Interviewer: What is the target, and where does the binder sit?

Designer: It is a polyketide cyclase/dehydrase from Nocardia. A 93-residue minibinder lies against a helical stretch and a neighbouring loop between strands. All structures and binding changes here are computed predictions, unconfirmed by measurement.

Interviewer: The target sequence is: MKTYDLTAETTIDRPAAHVWEIVADYANDSAWRTGVVAMSAEPPGLAVPGTRTAEELRFAGRTWRNLGEVGTVEPGVRLTWRTVSGADAAGARTVCATAPGRCLVRLELRLTPHGLERAVGPLLAYMLRRNLIRDLAALRALAEPGHV

The starting binder is: DDELDELFEELDEDSDENEKFERIFELFLKIYKKYKKRNSGSSSSSSSSSSADRVFDFLISIFLDDFSDDDPDSEFNDLMYRFLKRLYKKYFQ

Modelled complex:
């Protein structure tokens, strides 16, 4: 069983709490995650343990429908998630305060391809890591002054 | 074998990454055409019988839709080149 562990980080010139309110509310995902056409979460608002998500993602020329569940939540700092249907993936979103008005954001993604996905696994992993980097750039643009 | 060596000999480390990408895309098209030619007869299987068709459809999507906005880099070129070589071995050897 081949798994791919992908990670990307960026710094954002905003307080960690501000960035957490963006990144931990899945309703915001379509504003910063590449290719997310639709995202819903139940319950809505800031994620809690057991929050169920439903995403429609355009990636690699296809539409992916992933159902997920938030695992642990350390409010203001970190949440974990996994898929329960669709792609076999799990991950985390972390926000670490590094200075007054500045934070580090880390996205982690573990992909376990099955069936057809196994044949193109390394290419999918490369493209997903590239998207994590793009997502963080968009998140930074959304969060920092001068972007509304 | 000899056909594999002929198809994959032309990638030279001296080429810039855009030239390598173009050669890799040409290589993909040659392999895809060869695959379609060998599999041009009617299929008696369900949609899942063409798992290779779905792999090739993924590759087309990667070349045309998701990658066209960025310049290719050496990491992509190396990954794709090695993947195409494995794909060729799987379906033609």
């Amino acid at each position: 069983m081949k798994t791919y562990d992908l990670t990307a980080e960026t710094t954002i010139d905003r307080p960690a709490a501000h960035v957490w309110e963006i990144v931990a509310d899945y309703a915001n995902d379509s504003a910063w995650r590449t290719g997310v056409v639709a995202m819903s979460a139940e319950p809505p608002g800031l994620a809690v343990p057991g929050t169920r998500t439903a995403e429609e993602l355009r990636f690699a020329g296809r539409t992916w429908r992933n159902l997920g569940e938030v695992g642990t939540v350390e409010p203001g700092v970190r949440l974990t998630w996994r898929t329960v249907s669709g792609a076999d993936a799990a991950g985390a979103r972390t926000v670490c305060a590094t200075a007054p008005g500045r934070c580090l954001v880390r996205l982690e993604l573990r992909l376990t391809p099955h069936g057809l996905e196994r044949a193109v696994g390394p290419l999918l992993a490369y493209m997903l890591r590239r998207n994590l980097i793009r997502d963080l750039a968009a998140l930074r643009a959304l969060a920092e002054p001068g972007h509304v | 074998d000899d056909e594999l060596d002929e198809l994959f000999e032309e990638l030279d480390e001296d080429s810039d990454e855009n030239e390598k990408f173009e050669r890799i895309f040409e290589l993909f098209l040659k392999i895809y055409k060869k695959y379609k030619k060998r599999n041009s007869g009617s299929s008696s299987s369900s949609s899942s019988s063409s798992s290779a068709d779905r792999v090739f459809d993924f590759l087309i999507s990667i070349f045309l839709d998701d990658f066209s906005d960025d310049d290719p880099d050496s990491e992509f070129n190396d990954l794709m080149y090695r993947f195409l070589k494995r794909l060729y071995k799987k379906y033609f050897q």

How do they meet?

Designer: Mainly through the binder's third and fourth helices. Its Phe58, Ile62, Met80 and Phe83 cover a hydrophobic patch around target Val120, Leu123 and Met127. Its Glu75, Phe76 and Leu79 gather around target Tyr126.

Interviewer: Does swapping binder Phe67 to Tyr, Asp70 to Glu, Glu75 to Gln and Phe83 to Leu weaken or strengthen its grip?

Designer: Weakens it, in the prediction. Originally, Phe67 rests on target Arg130, and loop residue Asp70 forms salt bridges with target Arg130 and Arg134. Glu75 meets target Tyr126, and Phe83 the hydrophobic patch. A longer acid might misalign the bridges, but the variant has no reliable pose, and no swap can be singled out.

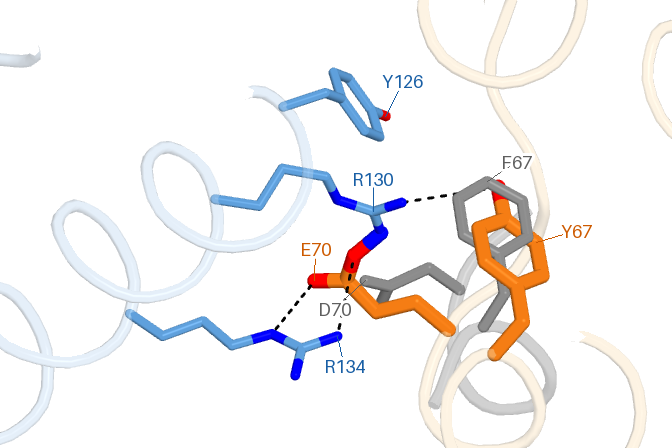
Asp70 to Glu and Phe67 to Tyr, with old side chains gray, new ones orange, and target Tyr126, Arg130 and Arg134 blue. Here and below, any dashes link polar atoms that lie close in one sampled model; the text follows the consensus of the predictions, so the two can differ.

Interviewer: What are Leu79 to Met and Arg86 to Gln likely to do to binding?

Designer: Likely diminish it, so the starting design remains the current lead. In the fourth helix, Leu79 lies against target Tyr126, while Arg86 has no lasting target contact. Flexible methionine may fit the ring less snugly, though its placement is uncertain and the other swap could contribute.

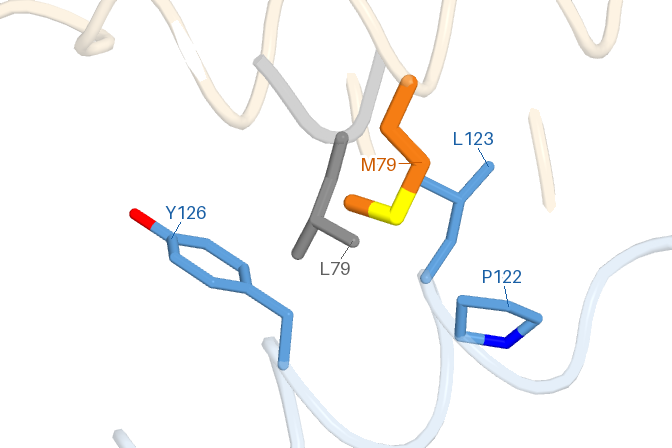
Leu79 to Met beside target Pro122, Leu123 and Tyr126.

Interviewer: Is binding impaired by Phe58 to Arg?

Designer: Yes, severely, the prediction says. From the third helix, Phe58 presses on target Arg62, Val120 and Leu124. The variant cannot be placed with confidence. Arginine presumably suits this spot poorly because it brings a positive charge among hydrophobic side chains and beside another arginine.

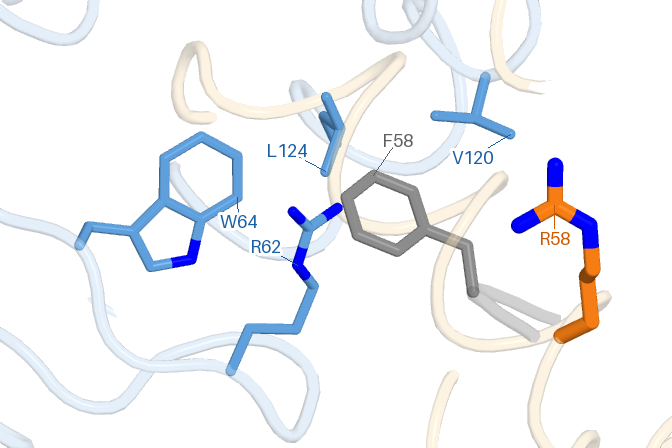
Phe58 to Arg, laid onto the earlier pose, with target Arg62, Trp64, Val120 and Leu124.

Interviewer: Does Phe83 to Ile weaken or strengthen the grip?

Designer: Strengthens it, as modelled, and this becomes the current lead. The fourth-helix phenylalanine touches target Ala119, Val120 and Leu123; isoleucine keeps Val120 and Leu123, while binder Ile62 gains target Ala60. A smaller hydrophobic side chain may let the helices settle better.

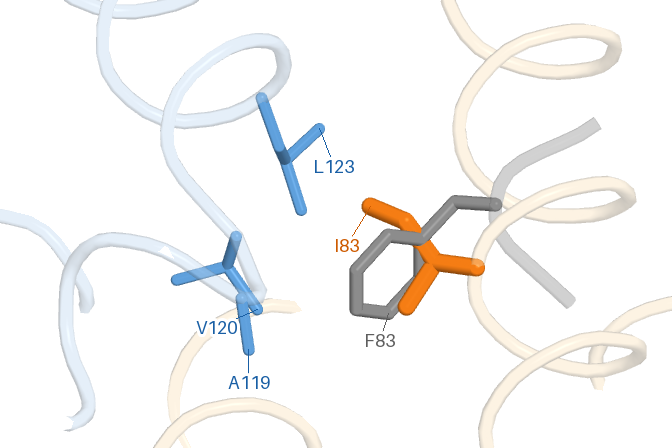
Phe83 to Ile beside target Ala119, Val120 and Leu123.

Interviewer: What should we expect from Arg54 to Lys, Glu75 to Asp, Phe76 to His and Leu79 to Ser?

Designer: Much weaker predicted binding. In the current lead, Arg54 leans on target Leu116. Glu75, Phe76 and Leu79 surround target Tyr126, also reaching target Arg129, Leu123 and Pro122 respectively. Shorter or more polar replacements plausibly uncover the tyrosine, though no dependable pose emerges to show it.

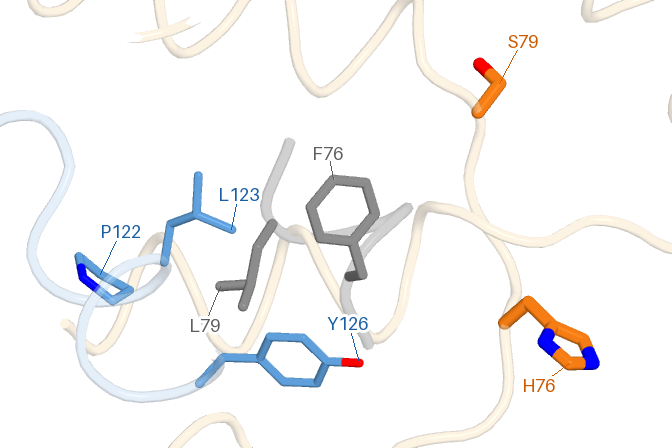
Phe76 to His and Leu79 to Ser, laid onto the earlier pose, with target Pro122, Leu123 and Tyr126.

Interviewer: Is binding impaired by Phe58 to Asn, Leu59 to Phe, Asp65 to Gly and Asp66 to Glu?

Designer: Yes, the computed loss is large. These third-helix swaps remove Phe58's ring and enlarge Leu59, which grazes target Val120 and Leu123. They also remove Asp65, which pairs with target Arg58, and lengthen Asp66, which hydrogen-bonds to the backbone of target Ala60 and Gly61. Glycine may loosen the helix too. With the new pose uncertain, the causes stay entangled.

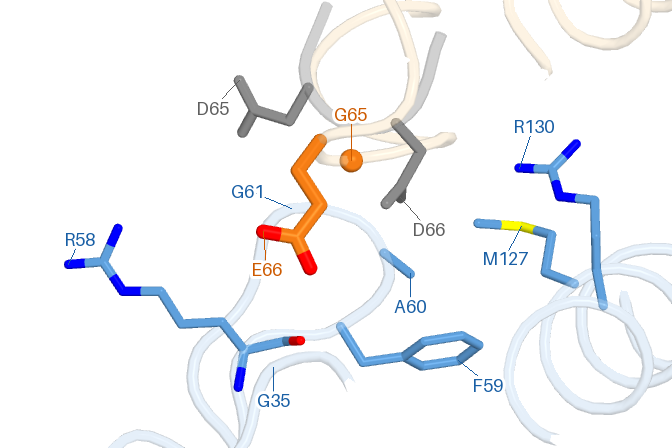
Asp66 to Glu and Asp65 to Gly near target Arg58, Ala60, Gly61 and Met127.

Interviewer: Do Ile62 to Val and Leu79 to Ile loosen or tighten the grip?

Designer: They are predicted to tighten it, and both carry forward. Val62 gives up target Ala60 but keeps Leu123 and Met127. Ile79 retains target Pro122 and Tyr126 and adds Leu123. Elsewhere, binder Asp65 gains a hydrogen bond to target Gly61's backbone, and binder Phe58 loses target Trp64. Ile79's broader packing may help, but neither swap appears alone.

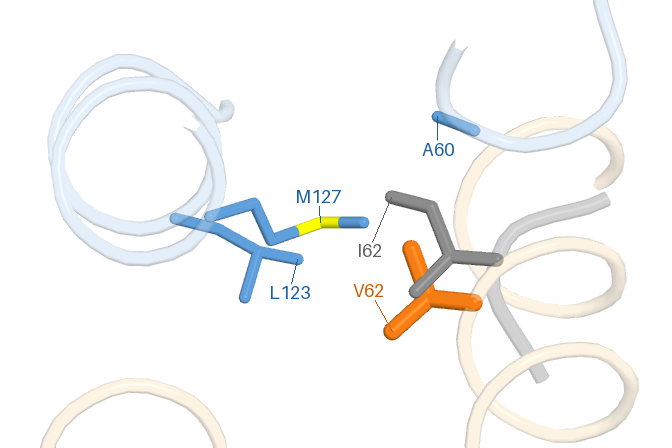
Ile62 to Val beside target Ala60, Leu123 and Met127.

Interviewer: What are Phe58 to Arg and Phe76 to Leu likely to do?

Designer: Diminish predicted binding sharply, leaving no trustworthy pose. In the current lead, Phe58 covers target Ala60, Val120 and Leu124, and Phe76 covers target Leu123 and Tyr126. The arginine swap is damaging alone, so this says little about leucine.

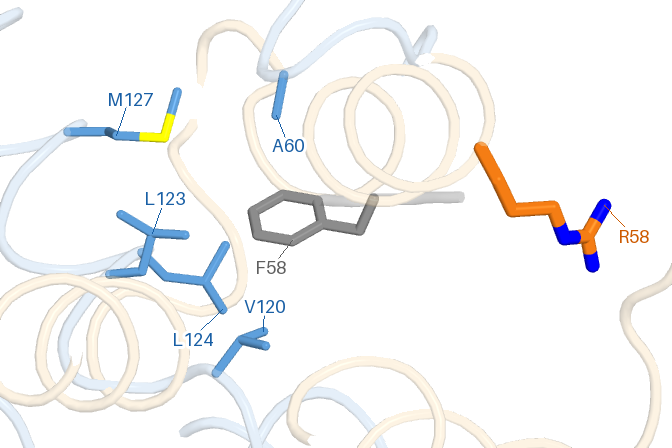
Phe58 to Arg, laid onto the earlier pose, near target Ala60, Val120 and Leu124.

Interviewer: Does binding suffer with Pro72 to Leu?

Designer: Yes, it is expected to. Neither side chain at this loop position holds a steady target contact. Binder Asp71 replaces Asp66 in a salt bridge with target Arg130, Ile83 gains target Val120, and Asp65 loses its hydrogen bond to target Gly61. Those mixed changes don't clearly explain the result; proline's rigidity may help shape the loop.

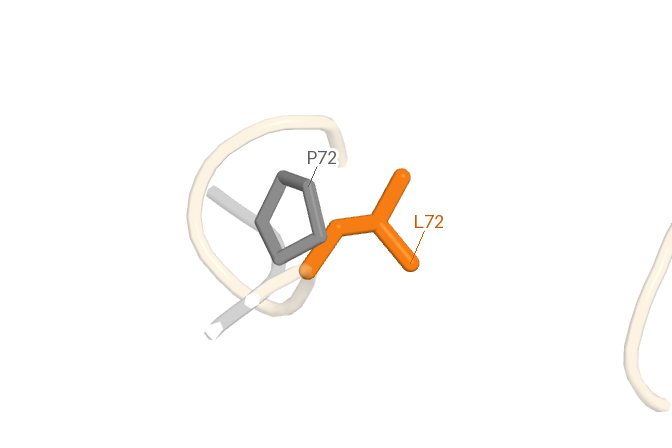
Pro72 to Leu, with no target residue close enough to draw.

Interviewer: Do Phe76 to His and Ile79 to Leu weaken or strengthen the hold?

Designer: Weaken it greatly, by prediction. Both current residues touch target Leu123 and Tyr126, and Ile79 also reaches target Pro122. The variant's placement is unresolved. Since Leu79 is present in earlier leads, the more polar histidine is the likelier cause.

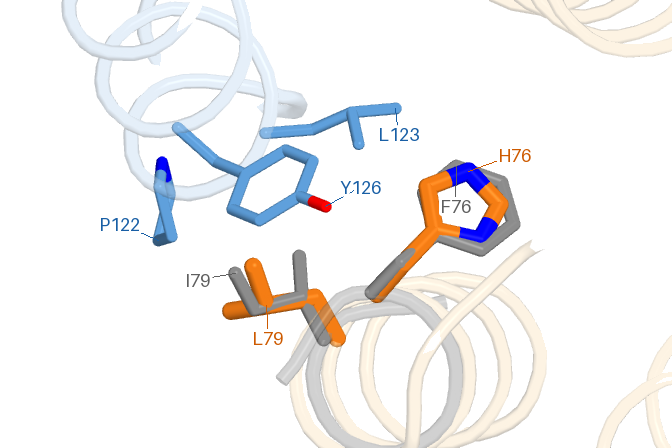
Ile79 to Leu and Phe76 to His beside target Pro122, Leu123 and Tyr126.

Interviewer: What's the likely effect of Ser51 to Tyr, Asp69 to Glu, Glu75 to Trp and Ile83 to Leu?

Designer: A steep fall in modelled binding. Beforehand, Ser51 touches target Leu116, Asp69 pairs with target Arg134, Glu75 lies on target Tyr126, and Ile83 skims the hydrophobic patch. Tryptophan might crowd the tyrosine, but without a credible new pose, the contacts cannot identify the cause.

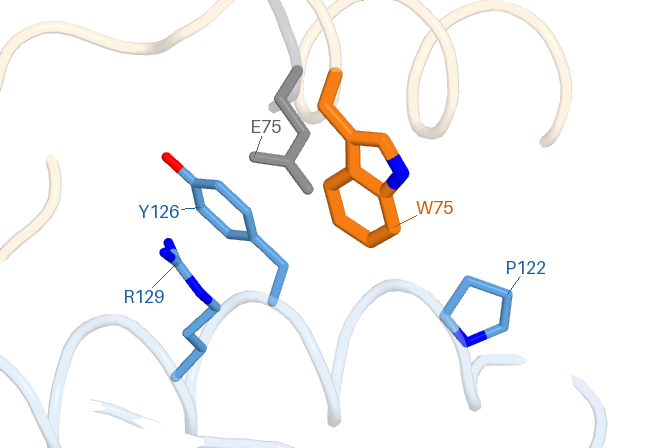
Glu75 to Trp beside target Pro122, Tyr126 and Arg129.

Interviewer: Is binding impaired by Val55 to Leu, Ser61 to Glu, Phe76 to Leu and Phe92 to Leu?

Designer: Not at all; it is predicted to improve, making this the current lead. In the third helix, Leu55 rests on target Leu116 and Ala119, which valine only brushes. Ser61 scarcely reaches the target loop, whereas Glu61 forms a salt bridge with target Arg62. Leu76 keeps target Tyr126 but loses Leu123, and position 92 has no steady contact either way.

Binder Phe67 also gains target Leu123, Met127 and Arg130, while Val62 loses target Leu123, and binder Asp65 and Asp66 lose polar contacts. Longer reach at 55 and charge pairing at 61 are plausible contributors, though neither is isolated.

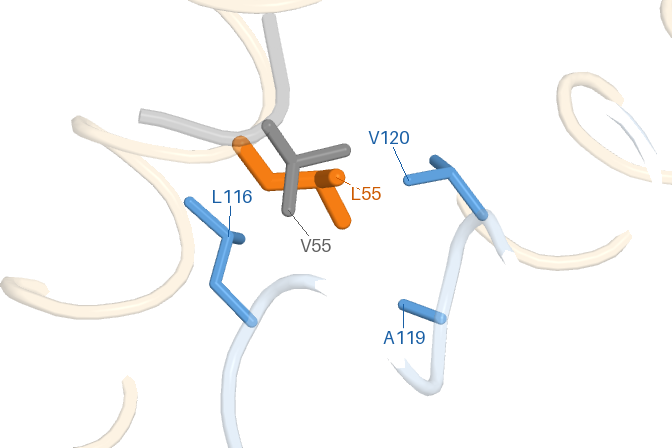
Val55 to Leu beside target Leu116, Ala119 and Val120.

Interviewer: Do Ser51 to Tyr and Val62 to Ile weaken or strengthen the grip?

Designer: Strengthen it, as computed, and both are kept. Tyr51 lies against target Leu116, which serine hardly reaches. Val62 touches only target Met127; isoleucine recovers target Ala60 and Leu123, although binder Phe58 loses target Leu124. The larger side chains may fill gaps, but both valine and isoleucine at 62 appear in improved designs.

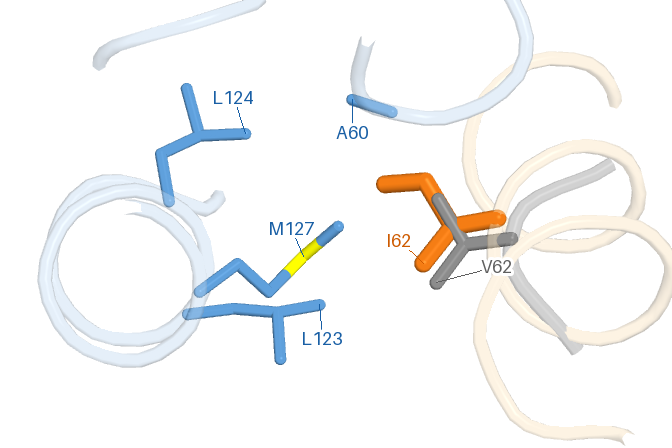
Val62 to Ile beside target Ala60, Leu123, Leu124 and Met127.

Interviewer: What are Leu7 to Met and Asp66 to Ile likely to do?

Designer: Enhance predicted binding, so both join the current lead. Position 7, in the first helix, makes no steady target contact. Ile66 gives up aspartate's hydrogen bond to target Ala60's backbone and only grazes target Met127. Binder Phe58 and Phe67 lose some packing, but Glu61 settles against target Arg62, Asp65 meets target Ala60, and Asp69 pairs with target Arg134. Any benefit seems indirect, since isoleucine's own contacts don't explain it.

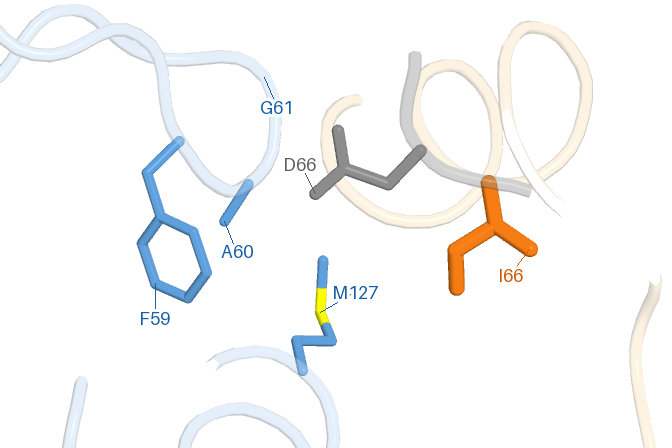
Asp66 to Ile beside target Phe59, Ala60, Gly61 and Met127.

Interviewer: Is binding impaired by Asp73 to Glu and Leu76 to His?

Designer: Yes, heavily, in the prediction. Loop residue Asp73 hydrogen-bonds to target Tyr126 and rests against it; the longer glutamate loses the bond and nearly all contact. His76 still touches that ring, as leucine does, and binder Ile66 gains target Met127. The lost bond and histidine's polarity could both matter.

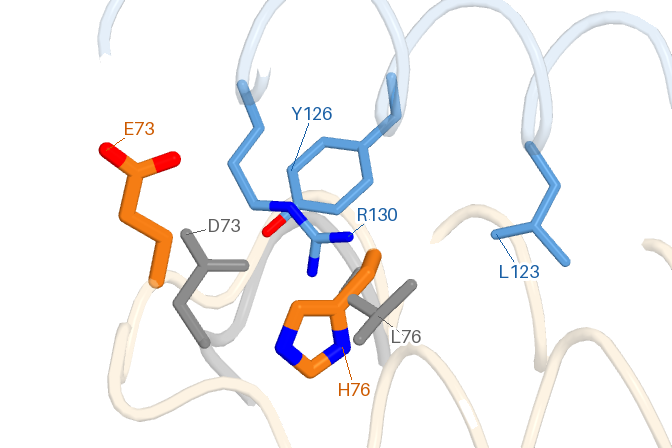
Asp73 to Glu and Leu76 to His beside target Leu123, Tyr126 and Arg130.

Interviewer: Do Asn18 to Lys, Phe28 to Ala, Leu76 to Met and Met80 to Ile loosen or tighten the grip?

Designer: Neither; the predicted grip is essentially unchanged, and the current lead stays. Positions 18 and 28, in the second helix, have no steady target contact. Met76 keeps target Tyr126 and adds Arg130, while Ile80 keeps target Leu123. Binder Phe58 and Ile62 gain packing, and Ile83 loses target Leu123. These hydrophobic exchanges appear to balance out.

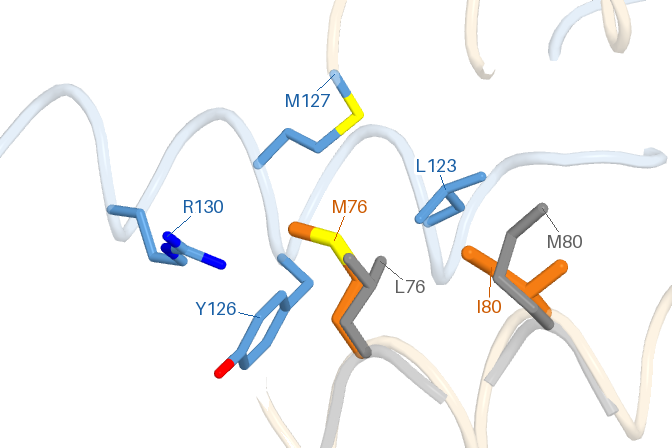
Leu76 to Met and Met80 to Ile beside target Leu123, Tyr126, Met127 and Arg130.

Interviewer: What are Phe58 to Arg and Asp65 to Ser likely to do?

Designer: Greatly diminish modelled binding. In the current lead, Phe58 sits on target Arg62 and Val120, and Asp65 on target Ala60. As in the other designs with binder Arg58, no convincing pose emerges, which points again to misplaced charge, though serine may contribute.

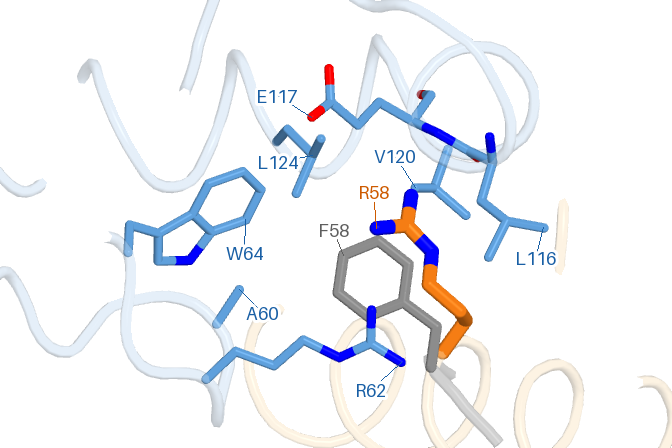
Phe58 to Arg, laid onto the earlier pose, near target Arg62, Trp64, Val120 and Leu124.

Interviewer: Which design comes out best overall?

Designer: The lead that adds Leu7 to Met and Asp66 to Ile, predicted to bind far better than the start. It also carries Tyr51, Leu55, Glu61, Leu76, Ile79, Ile83 and Leu92, with Ile62 restored.

Its sequence is: DDELDEMFEELDEDSDENEKFERIFELFLKIYKKYKKRNSGSSSSSSSSSYADRLFDFLIEIFLDIFSDDDPDSELNDIMYRILKRLYKKYLQ

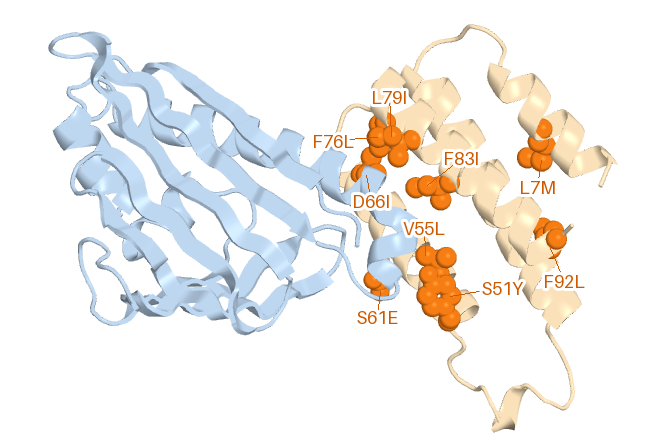
The final complex, with the target pale blue, the binder pale orange, and side chains that differ from the start as orange spheres.

Interviewer: So what does this target want from a binder?

Designer: The predictions favor a hydrophobic centre: binder Phe58, with aliphatic side chains at 59, 62, 79, 80 and 83, covering target Val120, Leu123 and Met127. Binder Tyr51 and Leu55 extend it toward target Leu116 and Ala119. Around target Tyr126, they favor the binder's short, hydrogen-bonding Asp73, alongside Glu75, Ile79 and a nonpolar residue at 76. At the edges, they favor acids facing arginines: binder Glu61 for target Arg62, and binder Asp69 and Asp70 for target Arg134.

They argue most directly against arginine at binder position 58 and leucine in place of Pro72. Histidine at 76 also looks worth avoiding, since every design carrying it has much weaker predicted binding, although it always comes with other swaps.